An arginine on one strand of the target, Stage V sporulation protein S from Erysipelotrichales, meets a nanobody through a salt bridge, hydrogen bonds and close packing all at once. The site also offers lysines and a hydrophobic patch.

Target: MKNGNKVMKITKGVIRTEEGIQDIPAYVTKCSSSLMHFLEEGSTVTIKAMGNRAIANTMKTIARAGKLLETENKILEISTPVFILEKIADTDSELAVFNINVSVR

Starting nanobody: QVKLQESGGGLVQPGGSLRLSCASSVPFDYLDVMGWYRQAPGKQRELVAGINHLDDTAYADSVKGRFTISRDDAKNTVFLQMNSLTTEDTAVYYCNADTEWNGEDQDYWGQGTQVTVSS

Folding the sequences together gives this model.
Amino acid sequence: MKNGNKVMKITKGVIRTEEGIQDIPAYVTKCSSSLMHFLEEGSTVTIKAMGNRAIANTMKTIARAGKLLETENKILEISTPVFILEKIADTDSELAVFNINVSVR
Amino acid sequence: QVKLQESGGGLVQPGGSLRLSCASSVPFDYLDVMGWYRQAPGKQRELVAGINHLDDTAYADSVKGRFTISRDDAKNTVFLQMNSLTTEDTAVYYCNADTEWNGEDQDYWGQGTQVTVSS
Repeated sequence: MKNGNKVMKITKGVIRTEEGIQDIPAYVTKCSSSLMHFLEEGSTVTIKAMGNRAIANTMKTIARAGKLLETENKILEISTPVFILEKIADTDSELAVFNINVSVR
Repeated sequence: QVKLQESGGGLVQPGGSLRLSCASSVPFDYLDVMGWYRQAPGKQRELVAGINHLDDTAYADSVKGRFTISRDDAKNTVFLQMNSLTTEDTAVYYCNADTEWNGEDQDYWGQGTQVTVSS
């Protein structure tokens, strides 16, 4: 059994600036480092993402972490991704949240 | 829909401080980036400060070193600490949040809180 489960949110990776909404430099690298930290602790990780760019960033993050783990002779495993409907509190709106579980074999 | 409610504005003398709060009706897990904007009479709305879920921050040059944006996820609240205020900081301050839901960009604004810096 792994050392607990962590939940990690990955977004479209932006920040507001005077020139508008800009991409966070090296966002995928930052996300991959965070993911590796949890995996190296022995945790399983559930990644949640909302929206197309967030999902793309999630998959890039996982791919980078998998490559890093190969240098340590470790194998990254992922679940079948699912969308889970979450009701937003005090609204009638539901949001489809992308979920994927990540662990080291 | 997401509702944003600002508070903490008021009248303050030059050199004084204020702390603005913006409460969100939804947890920040559903939002990508939040920020503070301001609009003085006869001027366009301008960015003051922004923050994302990683606590990366950005500030307008005119407020850098004097203002600090922060957040409290347990209270779904974003703060703007404003120090060393001058009359040029007089404006209505607006909270803003941006996210992407179901493939569509969502952009939410509060109603604003007045900050007046005057002797």

All structures and binding outcomes here are computed, and none is measured. Numbering runs sequentially along each chain, not by an antibody scheme.

That arginine is target Arg16, held at the outset by binder Tyr37, Asn96 and Asp107. Target Lys12 pairs with binder Asp98 and Asp105, while target Met50, Ile88 and Leu95 form the patch beneath CDR1 and CDR3. Each step is made on the best design so far and compared with it.

Does the Y30S/L31F/H53N/N102G variant bind more tightly or more loosely than the starting design?

Prediction: Far more loosely. Binder Tyr30 had covered target Met50 and Leu95 and hydrogen-bonded to Glu86, while binder His53 lay against target Thr11 and Tyr27. Small polar replacements plausibly leave these surfaces bare, but the variant has no reliably modelled position on the target, and no single mutation can be blamed.

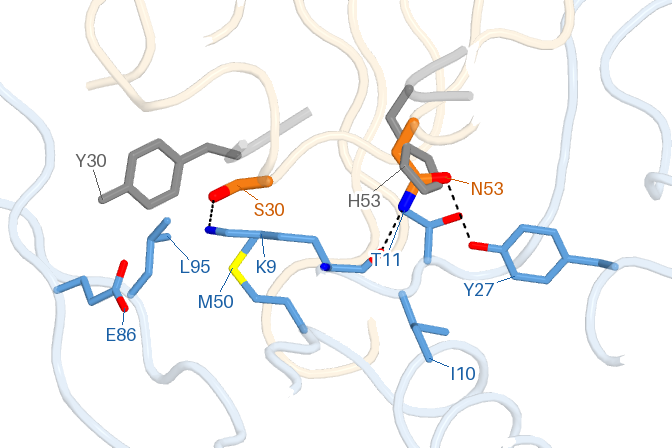
Y30S and H53N near target Thr11, Tyr27, Met50 and Glu86, with old side chains gray, new ones orange and target residues blue. Each close-up shows one of several predicted models, with close polar atoms joined by dashes; the text counts only contacts that most of the models share.

If A58S goes into the binder, is the complex more or less stable?

Prediction: More stable. In CDR2, Ala58 only grazes target Ile15 and Arg16, whereas serine hydrogen-bonds to the Arg16 backbone. The hydroxyl appears to satisfy a polar group on the target strand while adding little bulk. A58S is carried forward.

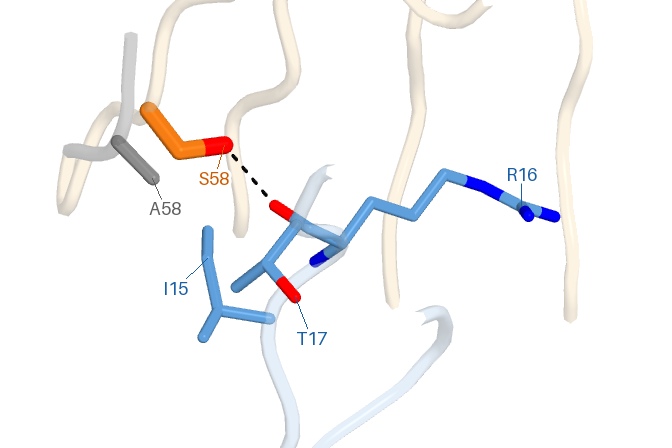
A58S beside target Ile15, Arg16 and Thr17.

Does the nanobody bind better with Y30V/V33L/S58D?

Prediction: No, worse. Binder Val30 keeps target Leu95 but loses the tyrosine's contacts with Met50, Ile88 and Glu86. Binder Asp58 rests on target Thr17 without serine's backbone hydrogen bond. These losses seem to outweigh the added reach of binder Leu33 to target Ile21.

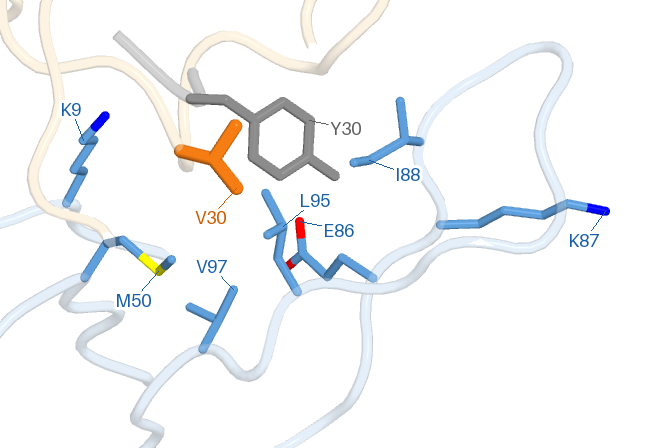
Y30V among target Met50, Glu86, Ile88 and Leu95.

Is binding enhanced by F28I/H53N/S58A?

Prediction: No, diminished. Hydrogen bonds disappear at every mutated position: from the backbone of binder residue 28 to target Lys9, from residue 53 to target Thr11 and Tyr27, and from residue 58 to target Arg16. Undoing the helpful serine probably accounts for part of the decline.

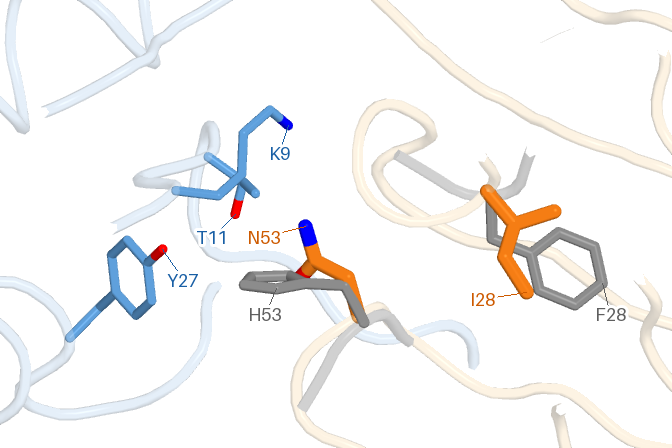
H53N and F28I with target Lys9, Thr11 and Tyr27.

Does V26W help or hurt?

Prediction: Neither. The larger CDR1 side chain keeps target Ile88 and extends to Leu95, but binder Trp101 loses its own contact with Ile88. Coverage of the patch seems to be merely redistributed, and valine stays.

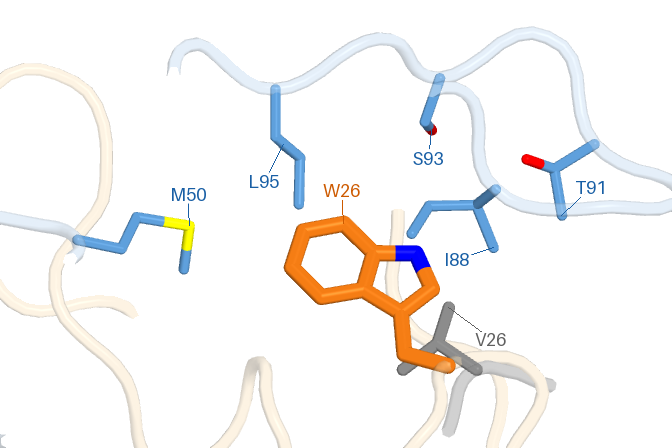
V26W near target Met50, Ile88 and Leu95.

Does T99N weaken binding?

Prediction: Yes, it does. Thr99, in the binder's CDR3, only brushes target Lys12, and the variant cannot be placed with confidence, so contacts do not explain the loss. Threonine's branching next to the backbone may support the loop's shape in a way asparagine does not.

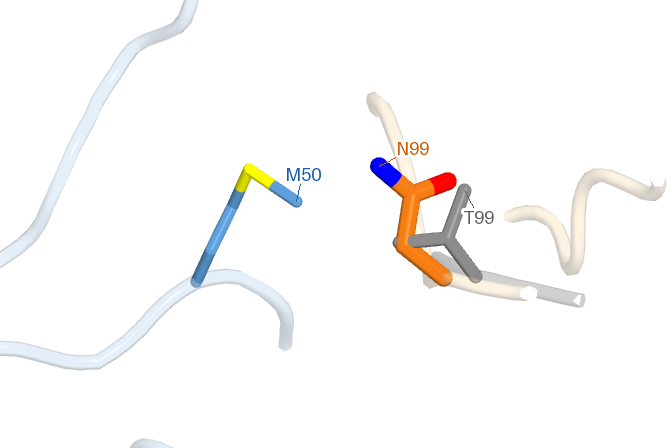
T99N beside target Met50.

Is the grip of F28W/D32E/N102S tighter or looser than that of the best design so far?

Prediction: Much looser. Before the change, the backbone of binder Phe28 bonds to target Lys9, and binder Asp32 forms a salt bridge with target Lys12. A bulkier ring and a longer acid might upset this CDR1 fit, but no dependable structure emerges to show it or to exclude a role for N102S.

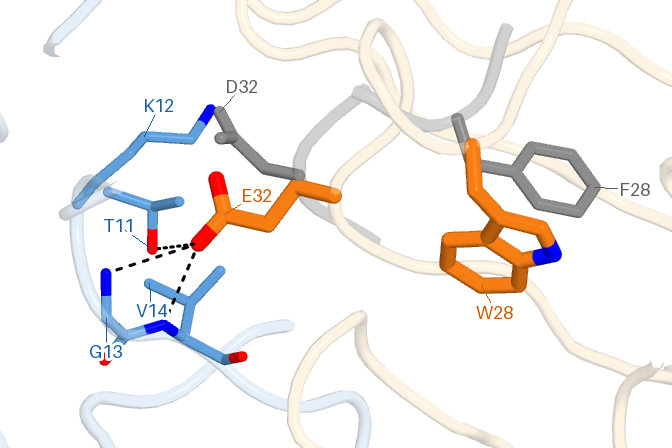
D32E and F28W with target Thr11, Lys12 and Val14.

With Y30F alone in the binder, is the complex more or less stable?

Prediction: Less stable. Phenylalanine still lies on target Met50 and Leu95 and also reaches Val97, but without a hydroxyl it cannot hydrogen-bond to target Glu86. In this setting that bond appears to be worth more than the rearranged packing.

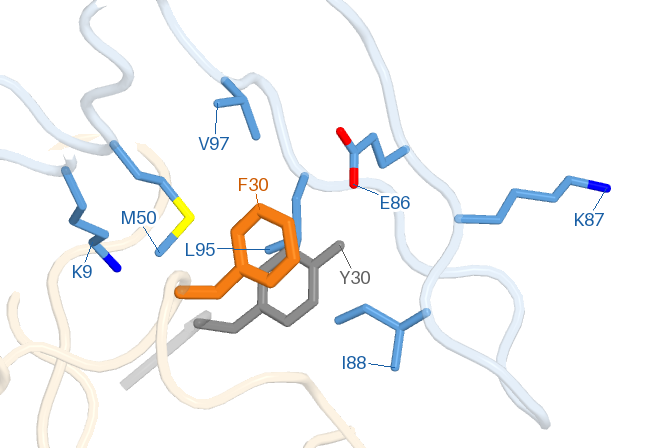
Y30F among target Met50, Glu86, Leu95 and Val97.

Does the nanobody bind better with Y30T?

Prediction: No, worse. Threonine retains target Met50 and Leu95 but loses Ile88 and the bond to Glu86, presumably because it is too short. Binder Asp29 gains a salt bridge with target Lys48, yet also comes near the like charge of Glu86.

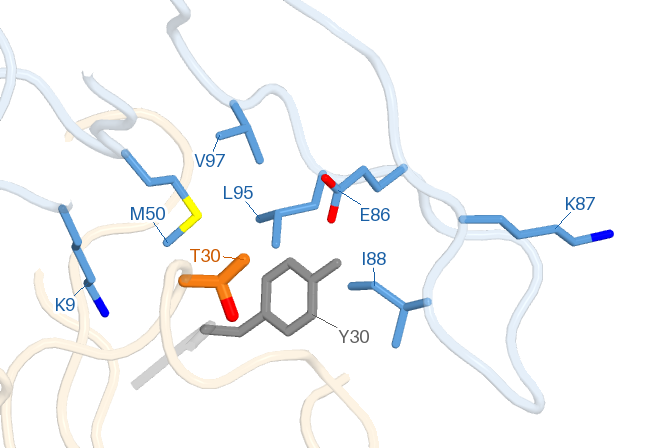
Y30T near target Met50, Glu86, Ile88 and Leu95.

Is binding enhanced by Y30F/M34W/H53D?

Prediction: Yes, enhanced. Binder Asp53 keeps the hydrogen bonds to target Thr11 and Tyr27 and now nestles against both. Binder Trp34 lightly touches target Arg16, and binder Asp32 switches its salt bridge from target Lys12 to Lys9. Y30F again gives up the bond to target Glu86. Since it hurts alone, the gain probably comes from its companions or from the combination. All three mutations are kept.

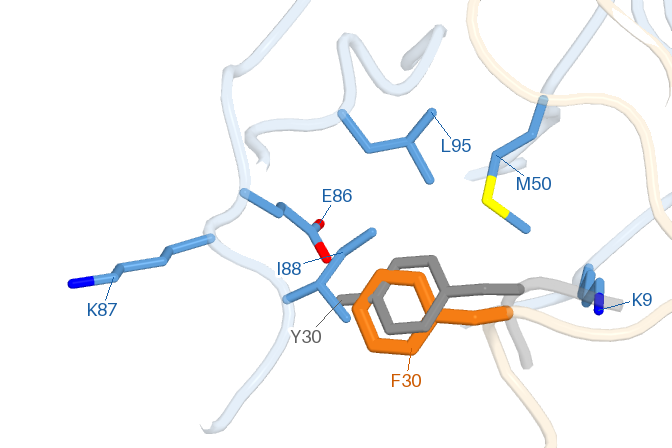
Y30F with target Lys9, Glu86, Ile88 and Leu95.

Does V26P help or hurt?

Prediction: It helps. Valine at this point only skims target Ile88, whereas proline sits against target Ala89 and Thr91. Binder Val2 and Phe28 settle onto Ile88, and Phe28 takes over target Leu95 from binder Phe30, although some backbone bonds to target Lys9 go. Proline restricts the backbone and may hold CDR1 in a shape that suits the patch. It is carried forward.

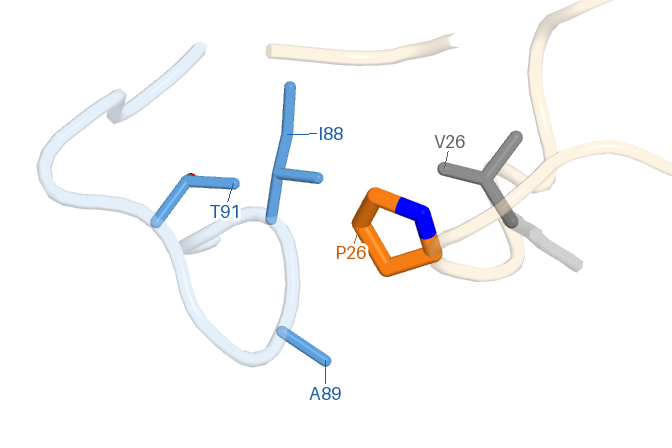
V26P beside target Ile88, Ala89 and Thr91.

Does F30Y/G35D/N96D/E100W weaken binding?

Prediction: Yes, greatly. Binder Phe30 had been lodged among target Lys9, Lys48, Met50 and Val97, binder Asn96 bonded to target Arg16, and binder Glu100 bonded to the backbone of target Asn52. New acids near Arg16 might look complementary, but could crowd and repel each other. With no trustworthy model of this complex, the cause stays open.

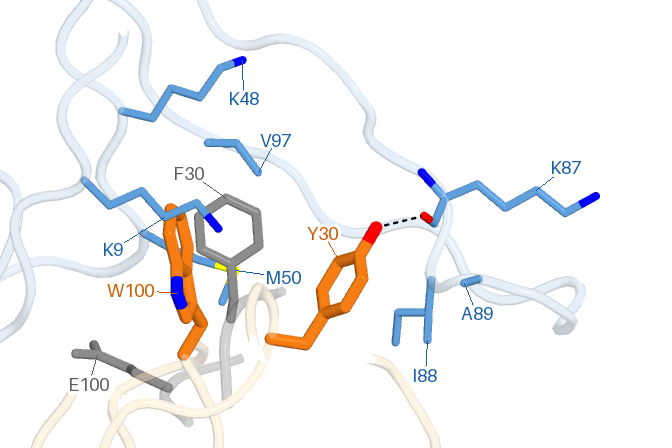
F30Y and E100W with target Lys9, Lys48, Met50 and Val97.

Does L31F/W101Y/N102G make the nanobody bind more tightly or more loosely?

Prediction: Neither; it binds about as well. Binder Tyr101 keeps target Leu95 but lacks tryptophan's reach to Ile88 and Ser93, and binder Pro26 loses its packing. In exchange, the backbone of binder Phe31 bonds to target Lys9, and binder Asp32 regains target Lys12. The changes seem to cancel, and the set is not adopted.

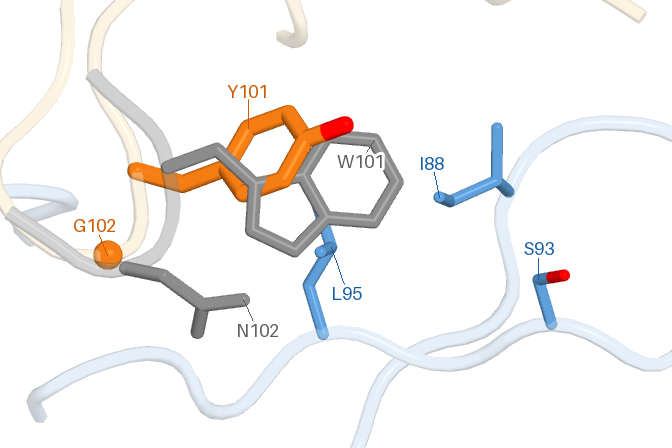
W101Y and N102G near target Ile88, Ser93 and Leu95.

If F30S/S58A/E100P/D105G goes into the binder, is the complex more or less stable?

Prediction: Far less stable. The binder loses the ring on target Met50, the hydroxyl bonded to target Arg16, the acid beside target Asn52 and the acid bridging target Lys12 and Arg53. Any of these could matter, and the modelled arrangement is too uncertain to separate them.

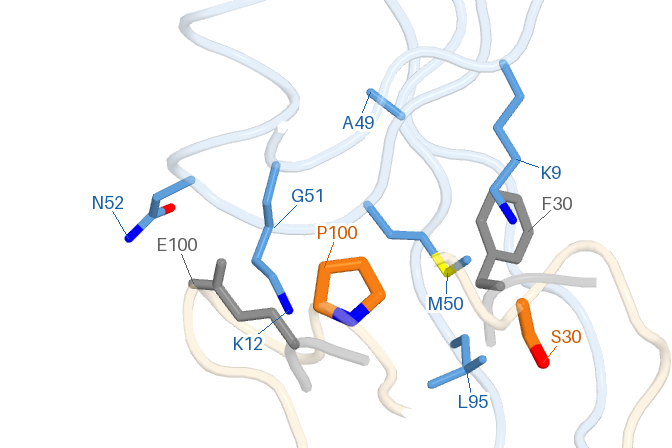
F30S and E100P with target Lys9, Met50, Gly51 and Asn52.

Does the nanobody bind better with F28H/D56G/A97V/D105E?

Prediction: No, far worse. The more polar binder His28 keeps target Leu95 but leaves Met50 and Ile88. Binder Gly56 forfeits a salt bridge to target Lys30 and packing on Ile24, and binder Glu105 pairs with target Lys12 but no longer Arg53. Losses in hydrophobic cover and charge pairing probably add up.

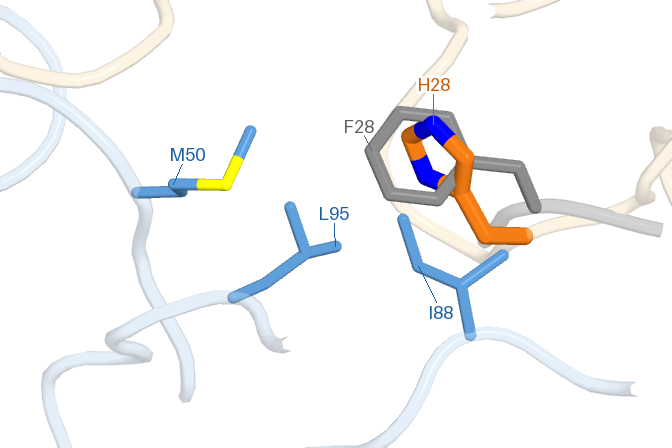
F28H beside target Met50, Ile88 and Leu95.

Is binding enhanced by S58V/N96Y/E100Q?

Prediction: No, sharply diminished. Binder Val58 cannot make serine's bond to the target Arg16 backbone. Yet binder Tyr96 still bonds to Arg16, and binder Gln100 bonds to the backbone of target Asn52 and Arg53, so contacts hardly explain so large a drop. Extra bulk by Arg16 or lost negative charge by Arg53 may contribute.

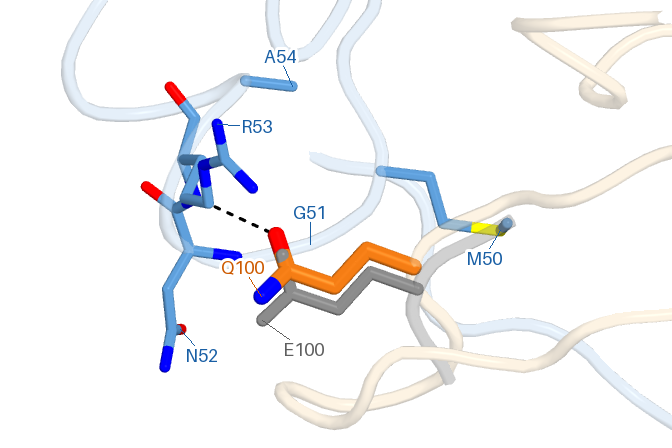
E100Q near target Gly51, Asn52 and Arg53.

Does N102G by itself help or hurt?

Prediction: Neither. This CDR3 position makes no lasting contact with the target as asparagine or as glycine, which probably explains the indifference. The best design so far is unchanged.

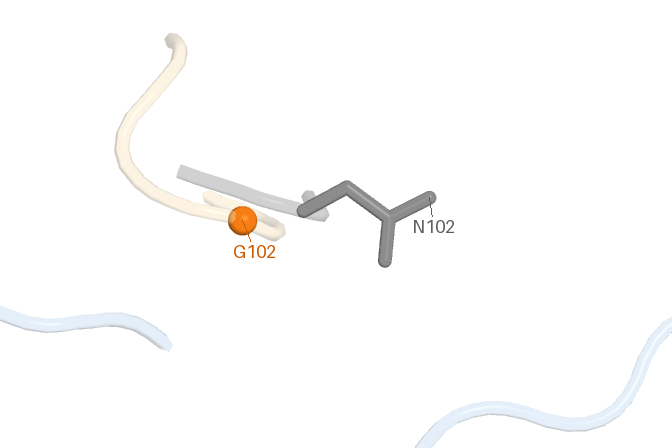
N102G, with no target residue close enough to be drawn.

Does T99V/W101Y/N102G/E104R weaken binding?

Prediction: No, it strengthens it. Binder Val99 lies on target Met50 as threonine did, with the same branching and a fully nonpolar surface. Binder Tyr101 trades target Ile88 and Ser93 for Met50 while keeping Leu95. Binder Gly102 and Arg104 have no persistent partner. Since W101Y and N102G bring no gain in their earlier combination, T99V or E104R may be responsible, though neither is tested alone. All four are kept.

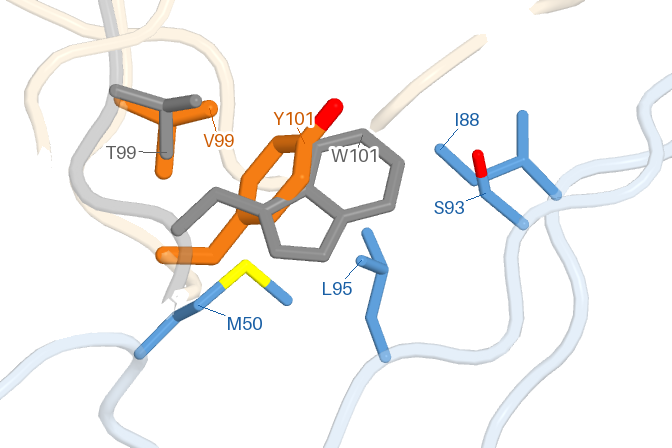
W101Y and T99V with target Met50, Ile88, Ser93 and Leu95.

The best design overall carries V26P/Y30F/M34W/H53D/A58S/T99V/W101Y/N102G/E104R. Its interface is confidently modelled, and it is predicted to bind far better than the start.

Final nanobody: QVKLQESGGGLVQPGGSLRLSCASSPPFDFLDVWGWYRQAPGKQRELVAGINDLDDTSYADSVKGRFTISRDDAKNTVFLQMNSLTTEDTAVYYCNADVEYGGRDQDYWGQGTQVTVSS

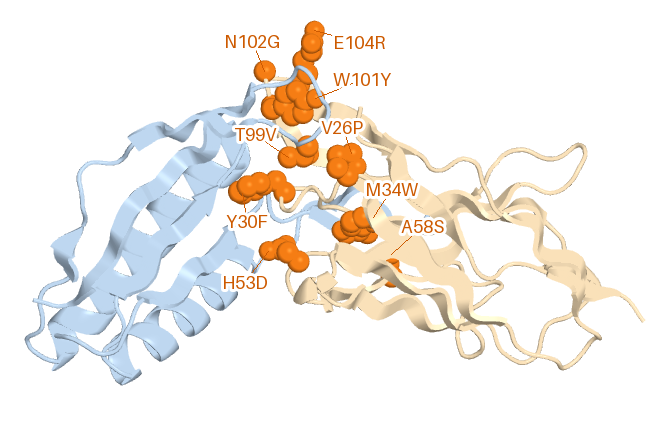
The whole final complex, with the target pale blue, the binder pale orange and side chains that differ from the start as orange spheres.

What, then, does this target want from a binder?

The predictions favor nonpolar cover over target Met50, Ile88 and Leu95, supplied by aromatic rings at binder positions 28, 30 and 101 and a branched side chain at 99, with proline at 26 alongside. Around target Arg16, they favor serine at binder position 58 to bond with the backbone, while binder Tyr37, Asn96, Asp98 and Asp107 engage the arginine itself.

They also favor well-placed acids: binder Asp53 bonding to target Thr11 and Tyr27, Asp56 facing target Lys30, and Glu100 and Asp105 facing target Arg53, with Asp105 also reaching target Lys12.

Designs are predicted to fare worse with a small side chain at binder position 30, asparagine at 53 or 99, a replacement for Phe28, Ser58 or Asn96, or the loss of those acids. Most of these warnings come from grouped mutations, so they are less certain than the single-mutation evidence for Ser58 and Pro26 and against Thr30 and Asn99.